Q: A tryptophan sits on a loop at this site on fumarylacetoacetate hydrolase, from the Terrabacteria group. What suits a 63-residue minibinder to the surface around it?

Target: MALLVRTSDGRTDGRAGGERWQLRDGGSAVEAPPLHELLRVPLDEARAVLARAQRAGAAADADAPLLAPVDTQEVWAAGVTYLRSRDGRAEESDHADVYDLVYAADRPEVFFKATAARVVGPGGAVGVRVDSGWDVPEPEVGLVLNSRGELFGYVPGDDVSSRTIEGENPLYLPQAKVYSRSCSLGPGVVPVWDAPQGPLAVAVTIERGGATVYEDATTTASMARSFTELAAWLFAGLDFPDGVVLLTGTGLVPPPEVTLLEGDVVTVRVDGVGELTNPVVRVGRQPAALRTAAETSQLATSWSPSTKPAAWPSAL

Starting binder: MTRKEFEKRHKALRAEFNEIIARFMEDNGLGKKDPRVIALAHAALSTLDSLTAHFMVEQLAKS

This is the structural model for those sequences.
Amino acid sequence: MALLVRTSDGRTDGRAGGERWQLRDGGSAVEAPPLHELLRVPLDEARAVLARAQRAGAAADADAPLLAPVDTQEVWAAGVTYLRSRDGRAEESDHADVYDLVYAADRPEVFFKATAARVVGPGGAVGVRVDSGWDVPEPEVGLVLNSRGELFGYVPGDDVSSRTIEGENPLYLPQAKVYSRSCSLGPGVVPVWDAPQGPLAVAVTIERGGATVYEDATTTASMARSFTELAAWLFAGLDFPDGVVLLTGTGLVPPPEVTLLEGDVVTVRVDGVGELTNPVVRVGRQPAALRTAAETSQLATSWSPSTKPAAWPSAL
Amino acid sequence: MTRKEFEKRHKALRAEFNEIIARFMEDNGLGKKDPRVIALAHAALSTLDSLTAHFMVEQLAKS
Repeated sequence: MALLVRTSDGRTDGRAGGERWQLRDGGSAVEAPPLHELLRVPLDEARAVLARAQRAGAAADADAPLLAPVDTQEVWAAGVTYLRSRDGRAEESDHADVYDLVYAADRPEVFFKATAARVVGPGGAVGVRVDSGWDVPEPEVGLVLNSRGELFGYVPGDDVSSRTIEGENPLYLPQAKVYSRSCSLGPGVVPVWDAPQGPLAVAVTIERGGATVYEDATTTASMARSFTELAAWLFAGLDFPDGVVLLTGTGLVPPPEVTLLEGDVVTVRVDGVGELTNPVVRVGRQPAALRTAAETSQLATSWSPSTKPAAWPSAL
Repeated sequence: MTRKEFEKRHKALRAEFNEIIARFMEDNGLGKKDPRVIALAHAALSTLDSLTAHFMVEQLAKS
């Protein structure tokens, strides 16, 4: 089973050009073309290029550290794609329910999630905002789509979200979804010809202090919308010359008592695709603290590097 | 407010929204896919989710 990965070559200590792509299979690795080149061409051409790399590619370091498996692609995400609210309705005597009605819409919820540079890779820290009190992982199957909208492959993803900010106002969705370290992808892309056929099993685990505090699993068979439909809606309004990653929503929502805390470890598993593990950190700062930090930075710039300590004008 | 009390009120409010939406549909001869019905459902869902978020933030702050 082949896995397309992006790796560090160890030359990135502040310098450009340190990333490489590999095709890994059974503990061996060969050099591979970058993802953006594979996504610029028709699917059959990309398959032929990877087959050639597998047969005749230069050997690569199979132990090289993994980076997020995107180079130029944006990450978009879909919401409200699983039939969770319908599955819990034993009281079908009710005529119309809010949750059922939102699934009746022809247009799916689709939103921007991350630029490639903002995506956290395997083992990197994902973020929860300091100005949020209720945060959740969103384990999702990522579709890697080429410039023609064809499915190239799958990648596990975590659409980390602030339930606090989204719950304040639906217009705050971008702030709830788009912030430093809010998206992770990895460990690599499984090409569609090497992936499981049919529904994919998806699981999530949250560990805290070495103990499991939340664990659940589902399958894409529970989705109300197909991968093809979601991709078609995304491409209806956008061109992606270098391809795109579309996170397909989650059917796994932790109970309200569960929130991500700094130091937690989130694992997303997609059967036959991969396992993505990320520790959790706090990110950002309170808006009032931004004003104070800017004032501090100005004063610190004025006072460094003398041998006398800088003192704030007031009792801090 | 206790969690049990919150859950009871939340369920009751959801039922009230369902009734309001059903009456709006009937009174205007509208189907489930009508944009006005969908907009009303999204407003109701957003309200329910906001109340849950506020309750949970308060509970987490107390612990």

A: That is the target's Trp134, and the site also includes a hydrophobic helical patch and several acidic loop residues. The structures and binding effects here may be plausible, but all are computed, not measured.

Q: How would you describe the impact of the binder mutations Arg14Glu + Lys33Met?

A: Negative, most likely, so the starting design stays. Arg14, on helix 1, forms a salt bridge with target Asp97 and rests against target Tyr99, while loop residue Lys33 pairs with target Asp106. The variant cannot be placed reliably, perhaps because both positive charges go and a negative one arrives.

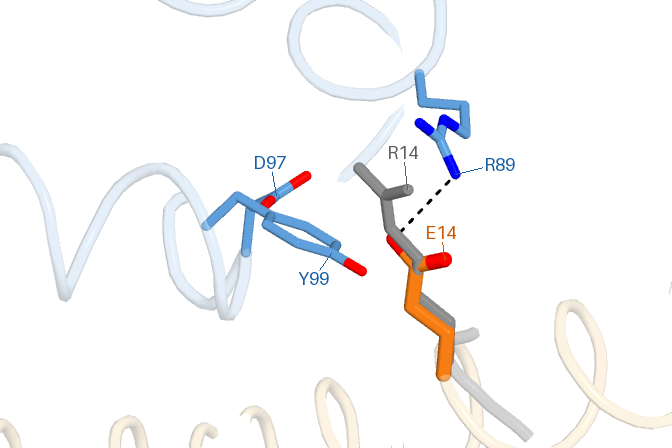
Arg14Glu, with the old side chain gray, the new one orange, and target Arg89, Asp97 and Tyr99 blue. Only one of the repeated predictions is pictured each time, with dashes for its possible hydrogen bonds; only those that persist from model to model count as bonds in the text.

Q: Does Lys32Gln + Met56Asn favour binding or disfavour it?

A: The prediction favours it, and both mutations are kept. Loop position 32 still touches target Leu101. On helix 2, Asn56 retains methionine's contacts with target Trp134 and Pro256, but not Glu257. Binder Leu60 gains target Trp134, while binder Ser46 leaves target Pro170. These shifts don't clearly explain the gain.

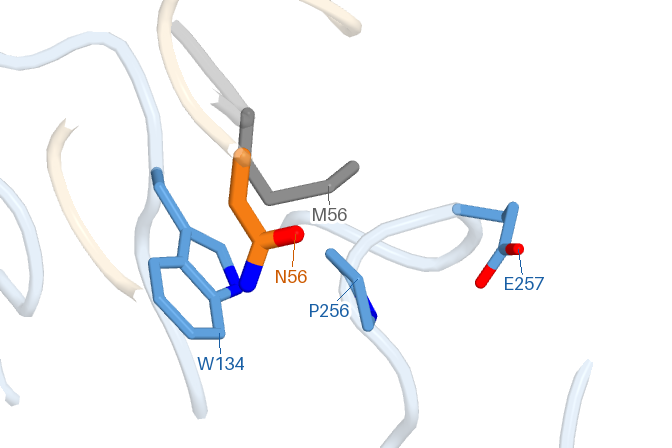
Met56Asn beside target Trp134, Pro256 and Glu257.

Q: Can you tell me whether Leu45Val damages the interface?

A: No, predicted binding benefits greatly, making this the best design so far. Leucine, on helix 2, meets target Tyr99 and Val102. Valine also reaches target Val98, and binder Leu48 now meets that tyrosine. The smaller side chain may let the helix sit more snugly.

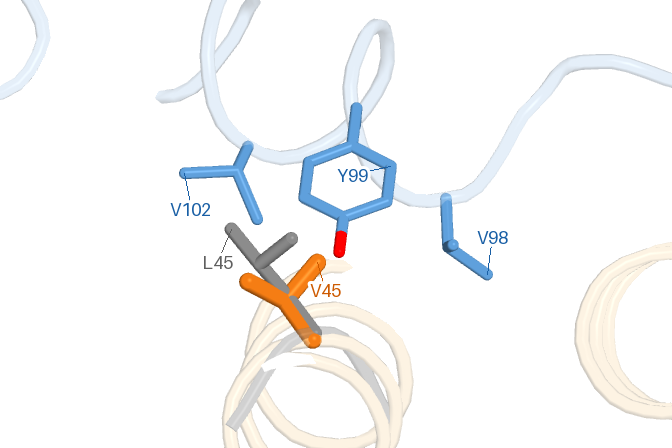
Leu45Val with target Val98, Tyr99 and Val102.

Q: What is the impact of Val45Ile + Ala53Asn?

A: Strongly negative, most likely, so neither stays. Isoleucine keeps valine's partners. Further along helix 2, Asn53 keeps alanine's contact with target Trp134 and adds target Gly167 and Arg163, hydrogen bonding to the latter's backbone. However, binder Arg3 loses its salt bridge to target Glu257, and binder Leu48 leaves target Tyr99. Extra bulk at either position may displace the binder.

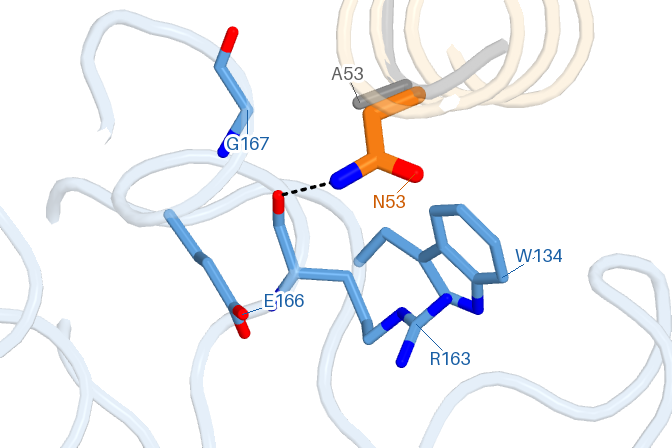
Ala53Asn with target Trp134, Arg163 and Gly167.

Q: Is Ile38Tyr + Ser50Gln favourable or unfavourable?

A: Very unfavourable, by prediction, and it is dropped. On helix 2, Tyr38 adds target Val102 to isoleucine's contact with Ala105. Gln50 extends serine's backbone hydrogen bonding from target Gly167 to Glu168 as well. But binder His42, Leu48 and Leu60 lose target Val102, Tyr99 and Trp134 respectively, suggesting that larger residues prop the surfaces apart.

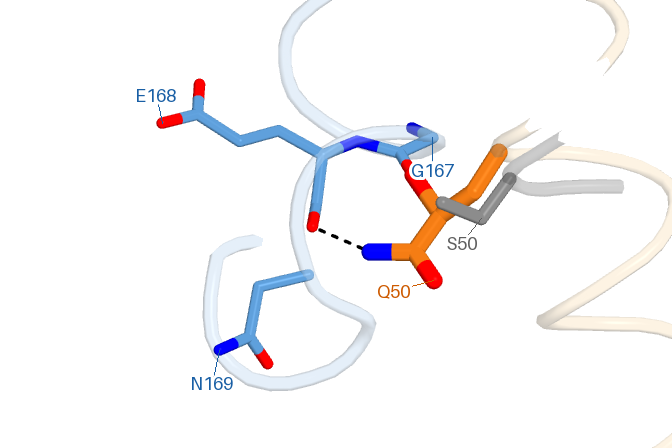
Ser50Gln beside target Gly167, Glu168 and Asn169.

Q: Does Arg14Met + Ala41Glu damage the interface?

A: Yes, predicted binding suffers badly, so the pair is discarded. No dependable bound arrangement emerges. Methionine cannot replace arginine's salt bridge to target Asp97, and glutamate puts a charge on helix 2 where alanine meets the target's hydrophobic Leu101. Either could be responsible.

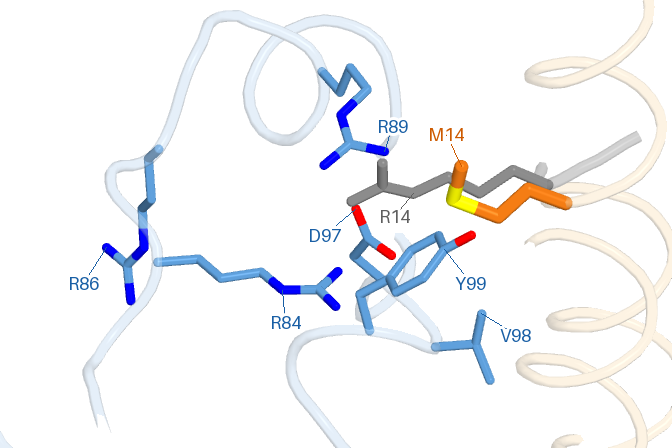
Arg14Met with target Arg84, Asp97 and Tyr99.

Q: How would you describe the effect of Ser50Ile + Val57Gln?

A: Negative, the prediction says, so neither is kept. Ile50 touches target Gly167 but loses serine's hydrogen bond to it. Gln57, also on helix 2, replaces valine's packing against target Thr164 with a hydrogen bond. That exchange of polar and nonpolar contacts apparently doesn't pay.

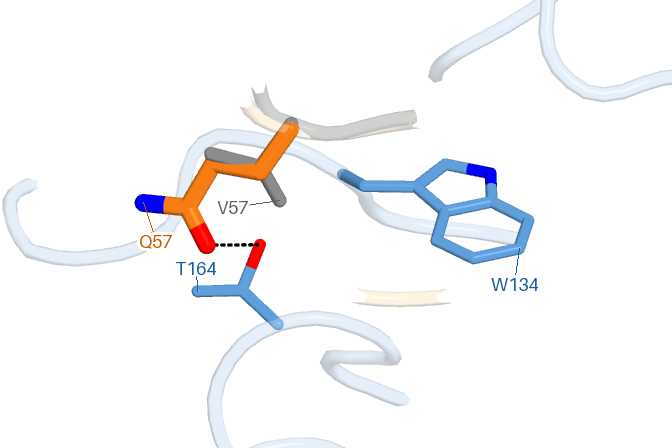
Val57Gln near target Trp134 and Thr164.

Q: Does Arg3Phe favour binding or disfavour it?

A: It strongly disfavours predicted binding, so arginine stays. Early in helix 1, Arg3 forms a salt bridge with target Glu257, which phenylalanine only grazes. As a lone mutation, this step points to the value of that charge pair.

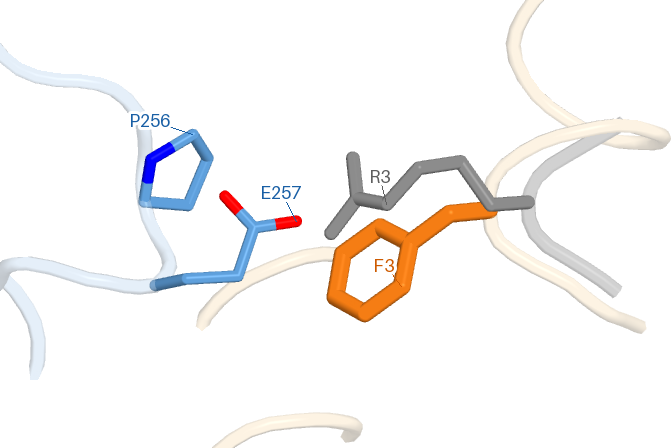
Arg3Phe beside target Pro256 and Glu257.

Q: Would Arg14Tyr + Lys33Arg harm the interface?

A: Yes, binding is expected to suffer greatly, and both are dropped. Tyr14 lies against target Asp97, Val98 and Tyr99, but offers the aspartate a hydrogen bond in place of a salt bridge. Arg33 preserves the pairing with target Asp106 and adds a hydrogen bond to the target's Ala104 backbone. Binder Asn18 loses its hydrogen bond to target Asp97, and binder Glu19 leaves target His95. Poorer anchoring at that aspartate is a plausible cause.

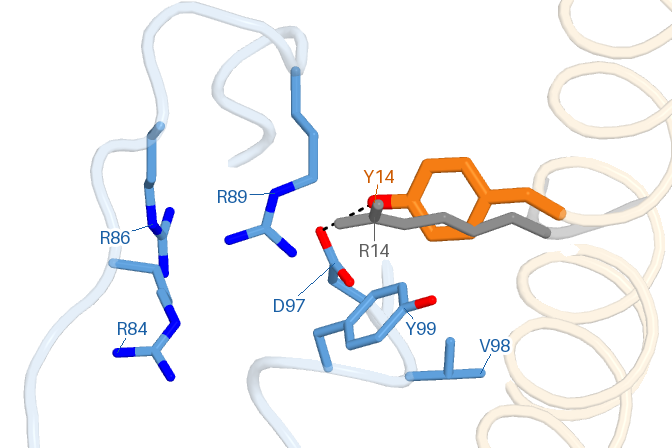
Arg14Tyr with target Asp97, Val98 and Tyr99.

Q: What impact does Lys33Tyr + Ile38Val have?

A: Negative, most likely, leaving the best design so far unchanged. Tyr33 trades the salt bridge with target Asp106 for contact with target Ala104. Val38 touches that alanine too and keeps target Ala105, while binder Gln32 leaves target Leu101. The added packing may not repay the lost charge.

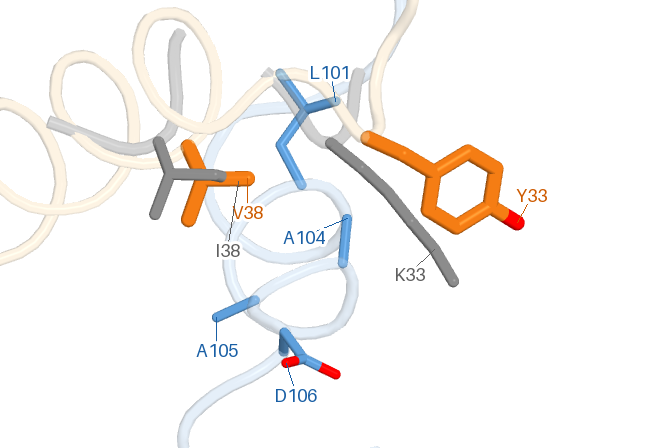
Lys33Tyr + Ile38Val with target Leu101, Ala104, Ala105 and Asp106.

Q: Does Arg3Lys favour binding or disfavour it?

A: Neither, it seems from the prediction, so Arg3 remains. Lysine makes the same salt bridge with target Glu257, suggesting that positive charge matters more here than exact shape.

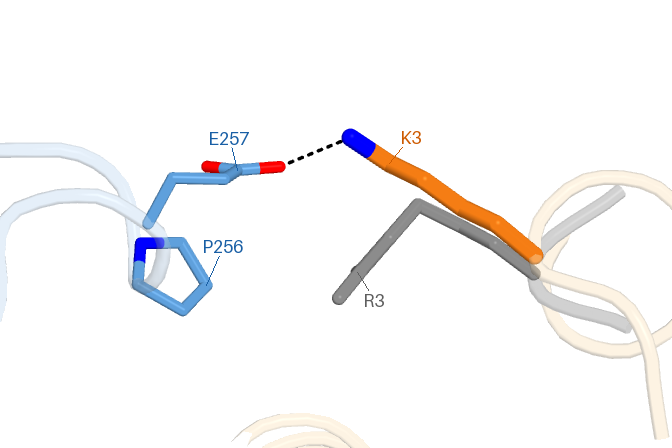
Arg3Lys beside target Pro256 and Glu257.

Q: Can you say whether Arg14Met + Glu19Asn damages the interface?

A: Yes, computed binding suffers, and neither is retained. Met14 still touches target Tyr99 but cannot pair with Asp97. Asn19, on helix 1, only brushes target His95, where glutamate rests more fully. Binder Arg3 also loses its salt bridge, and binder Asn18 its hydrogen bond to target Asp97, so several polar losses may contribute.

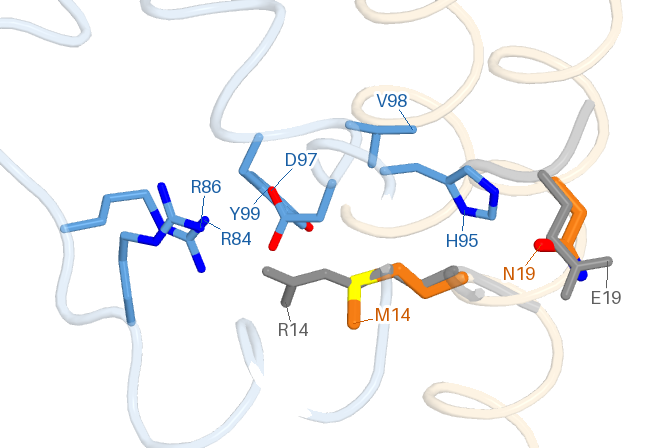
Arg14Met + Glu19Asn with target His95, Asp97 and Tyr99.

Q: How would you describe the impact of Val57His + Leu60Tyr?

A: Strongly negative in the prediction, so both are set aside. His57 only skims target Gly133 and Thr164, whereas valine sits against the threonine. Near the end of helix 2, Tyr60 keeps target Thr259 but loses Trp134. Binder Ala53 gains target Gly167, yet binder Arg3 loses its salt bridge. One or both rings may fit poorly here.

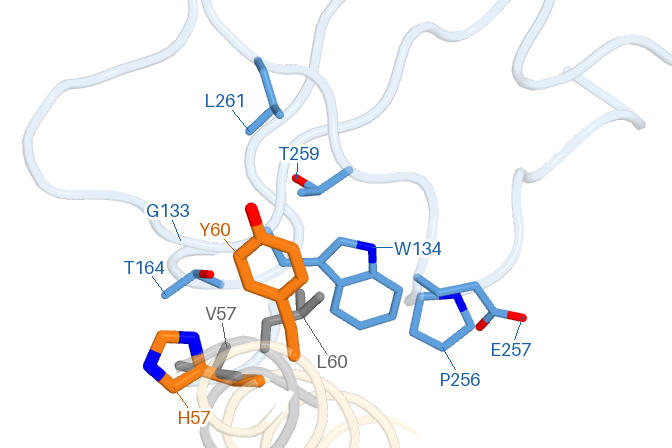
Val57His + Leu60Tyr with target Gly133, Trp134, Thr164 and Thr259.

Q: Is Ile21Val + His42Leu favourable or unfavourable?

A: Favourable, by prediction, and both are carried forward. On helix 1, Ile21 only grazes target Val98 and Leu101, whereas valine settles against the leucine. On helix 2, Leu42 keeps histidine's contact with target Val102 and may better suit that nonpolar partner. Binder Arg3, Asp49 and Leu60 gain contacts with target Pro256, Tyr99 and Glu257 respectively. Neither mutation can take sole credit.

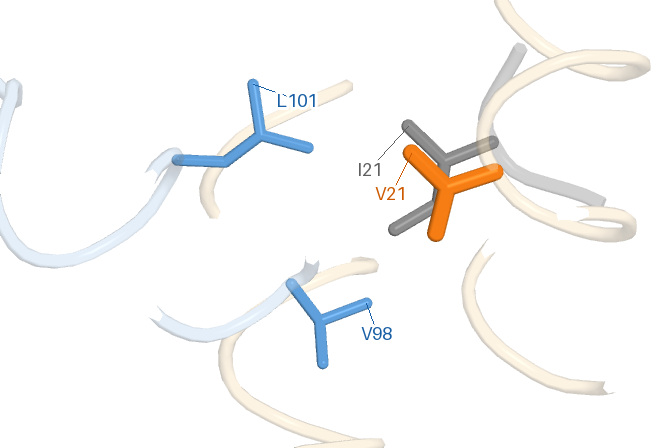
Ile21Val beside target Val98 and Leu101.

Q: Does Asn18Leu damage the interface?

A: Yes, predicted binding suffers severely, so asparagine stays. From helix 1, Asn18 hydrogen bonds to target Asp97 and the backbone of target Val98. Leucine's side chain can do neither, which may be why the variant has no convincing placement.

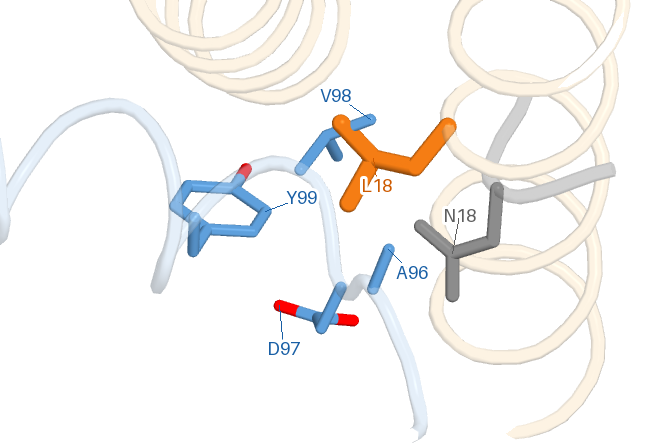
Asn18Leu laid onto the earlier design's pose, with target Ala96, Asp97, Val98 and Tyr99.

Q: Which design ranks best overall?

A: The one carrying Ile21Val + Lys32Gln + His42Leu + Leu45Val + Met56Asn. It is predicted to bind far better than the start, with a confidently modelled interface.

Its sequence: MTRKEFEKRHKALRAEFNEIVARFMEDNGLGQKDPRVIALALAAVSTLDSLTAHFNVEQLAKS

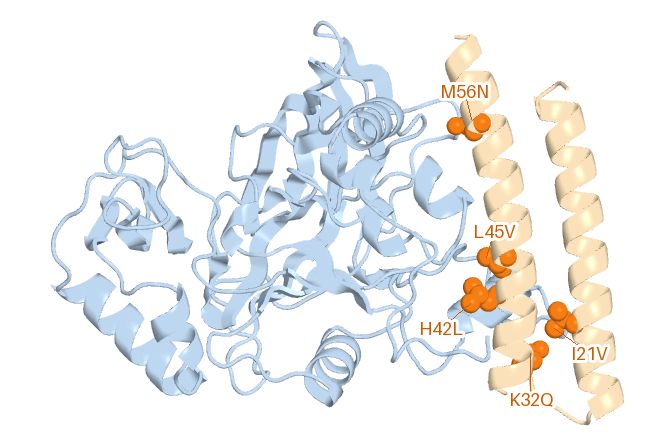
The whole final complex, target pale blue and binder pale orange, with side chains that differ from the start as orange spheres.

Q: What does this target want from a binder?

A: The predictions favour positive charges facing its acidic loops: binder Arg3 or Lys3 for target Glu257, binder Arg14 for target Asp97, and binder Lys33 for target Asp106, though the last two rest on paired mutations. They also favour hydrogen bonding from binder Asn18 and possibly Ser50.

Against the target's Val98, Tyr99, Leu101 and Val102, they prefer modest nonpolar binder residues, most clearly Val45, alongside Val21, Ala41 and Leu42. Around target Trp134, the favoured binder set is Ala53, Asn56, Val57 and Leu60.

They argue against removing the polar anchors or adding bulk along helix 2, where a new local contact often comes with losses elsewhere.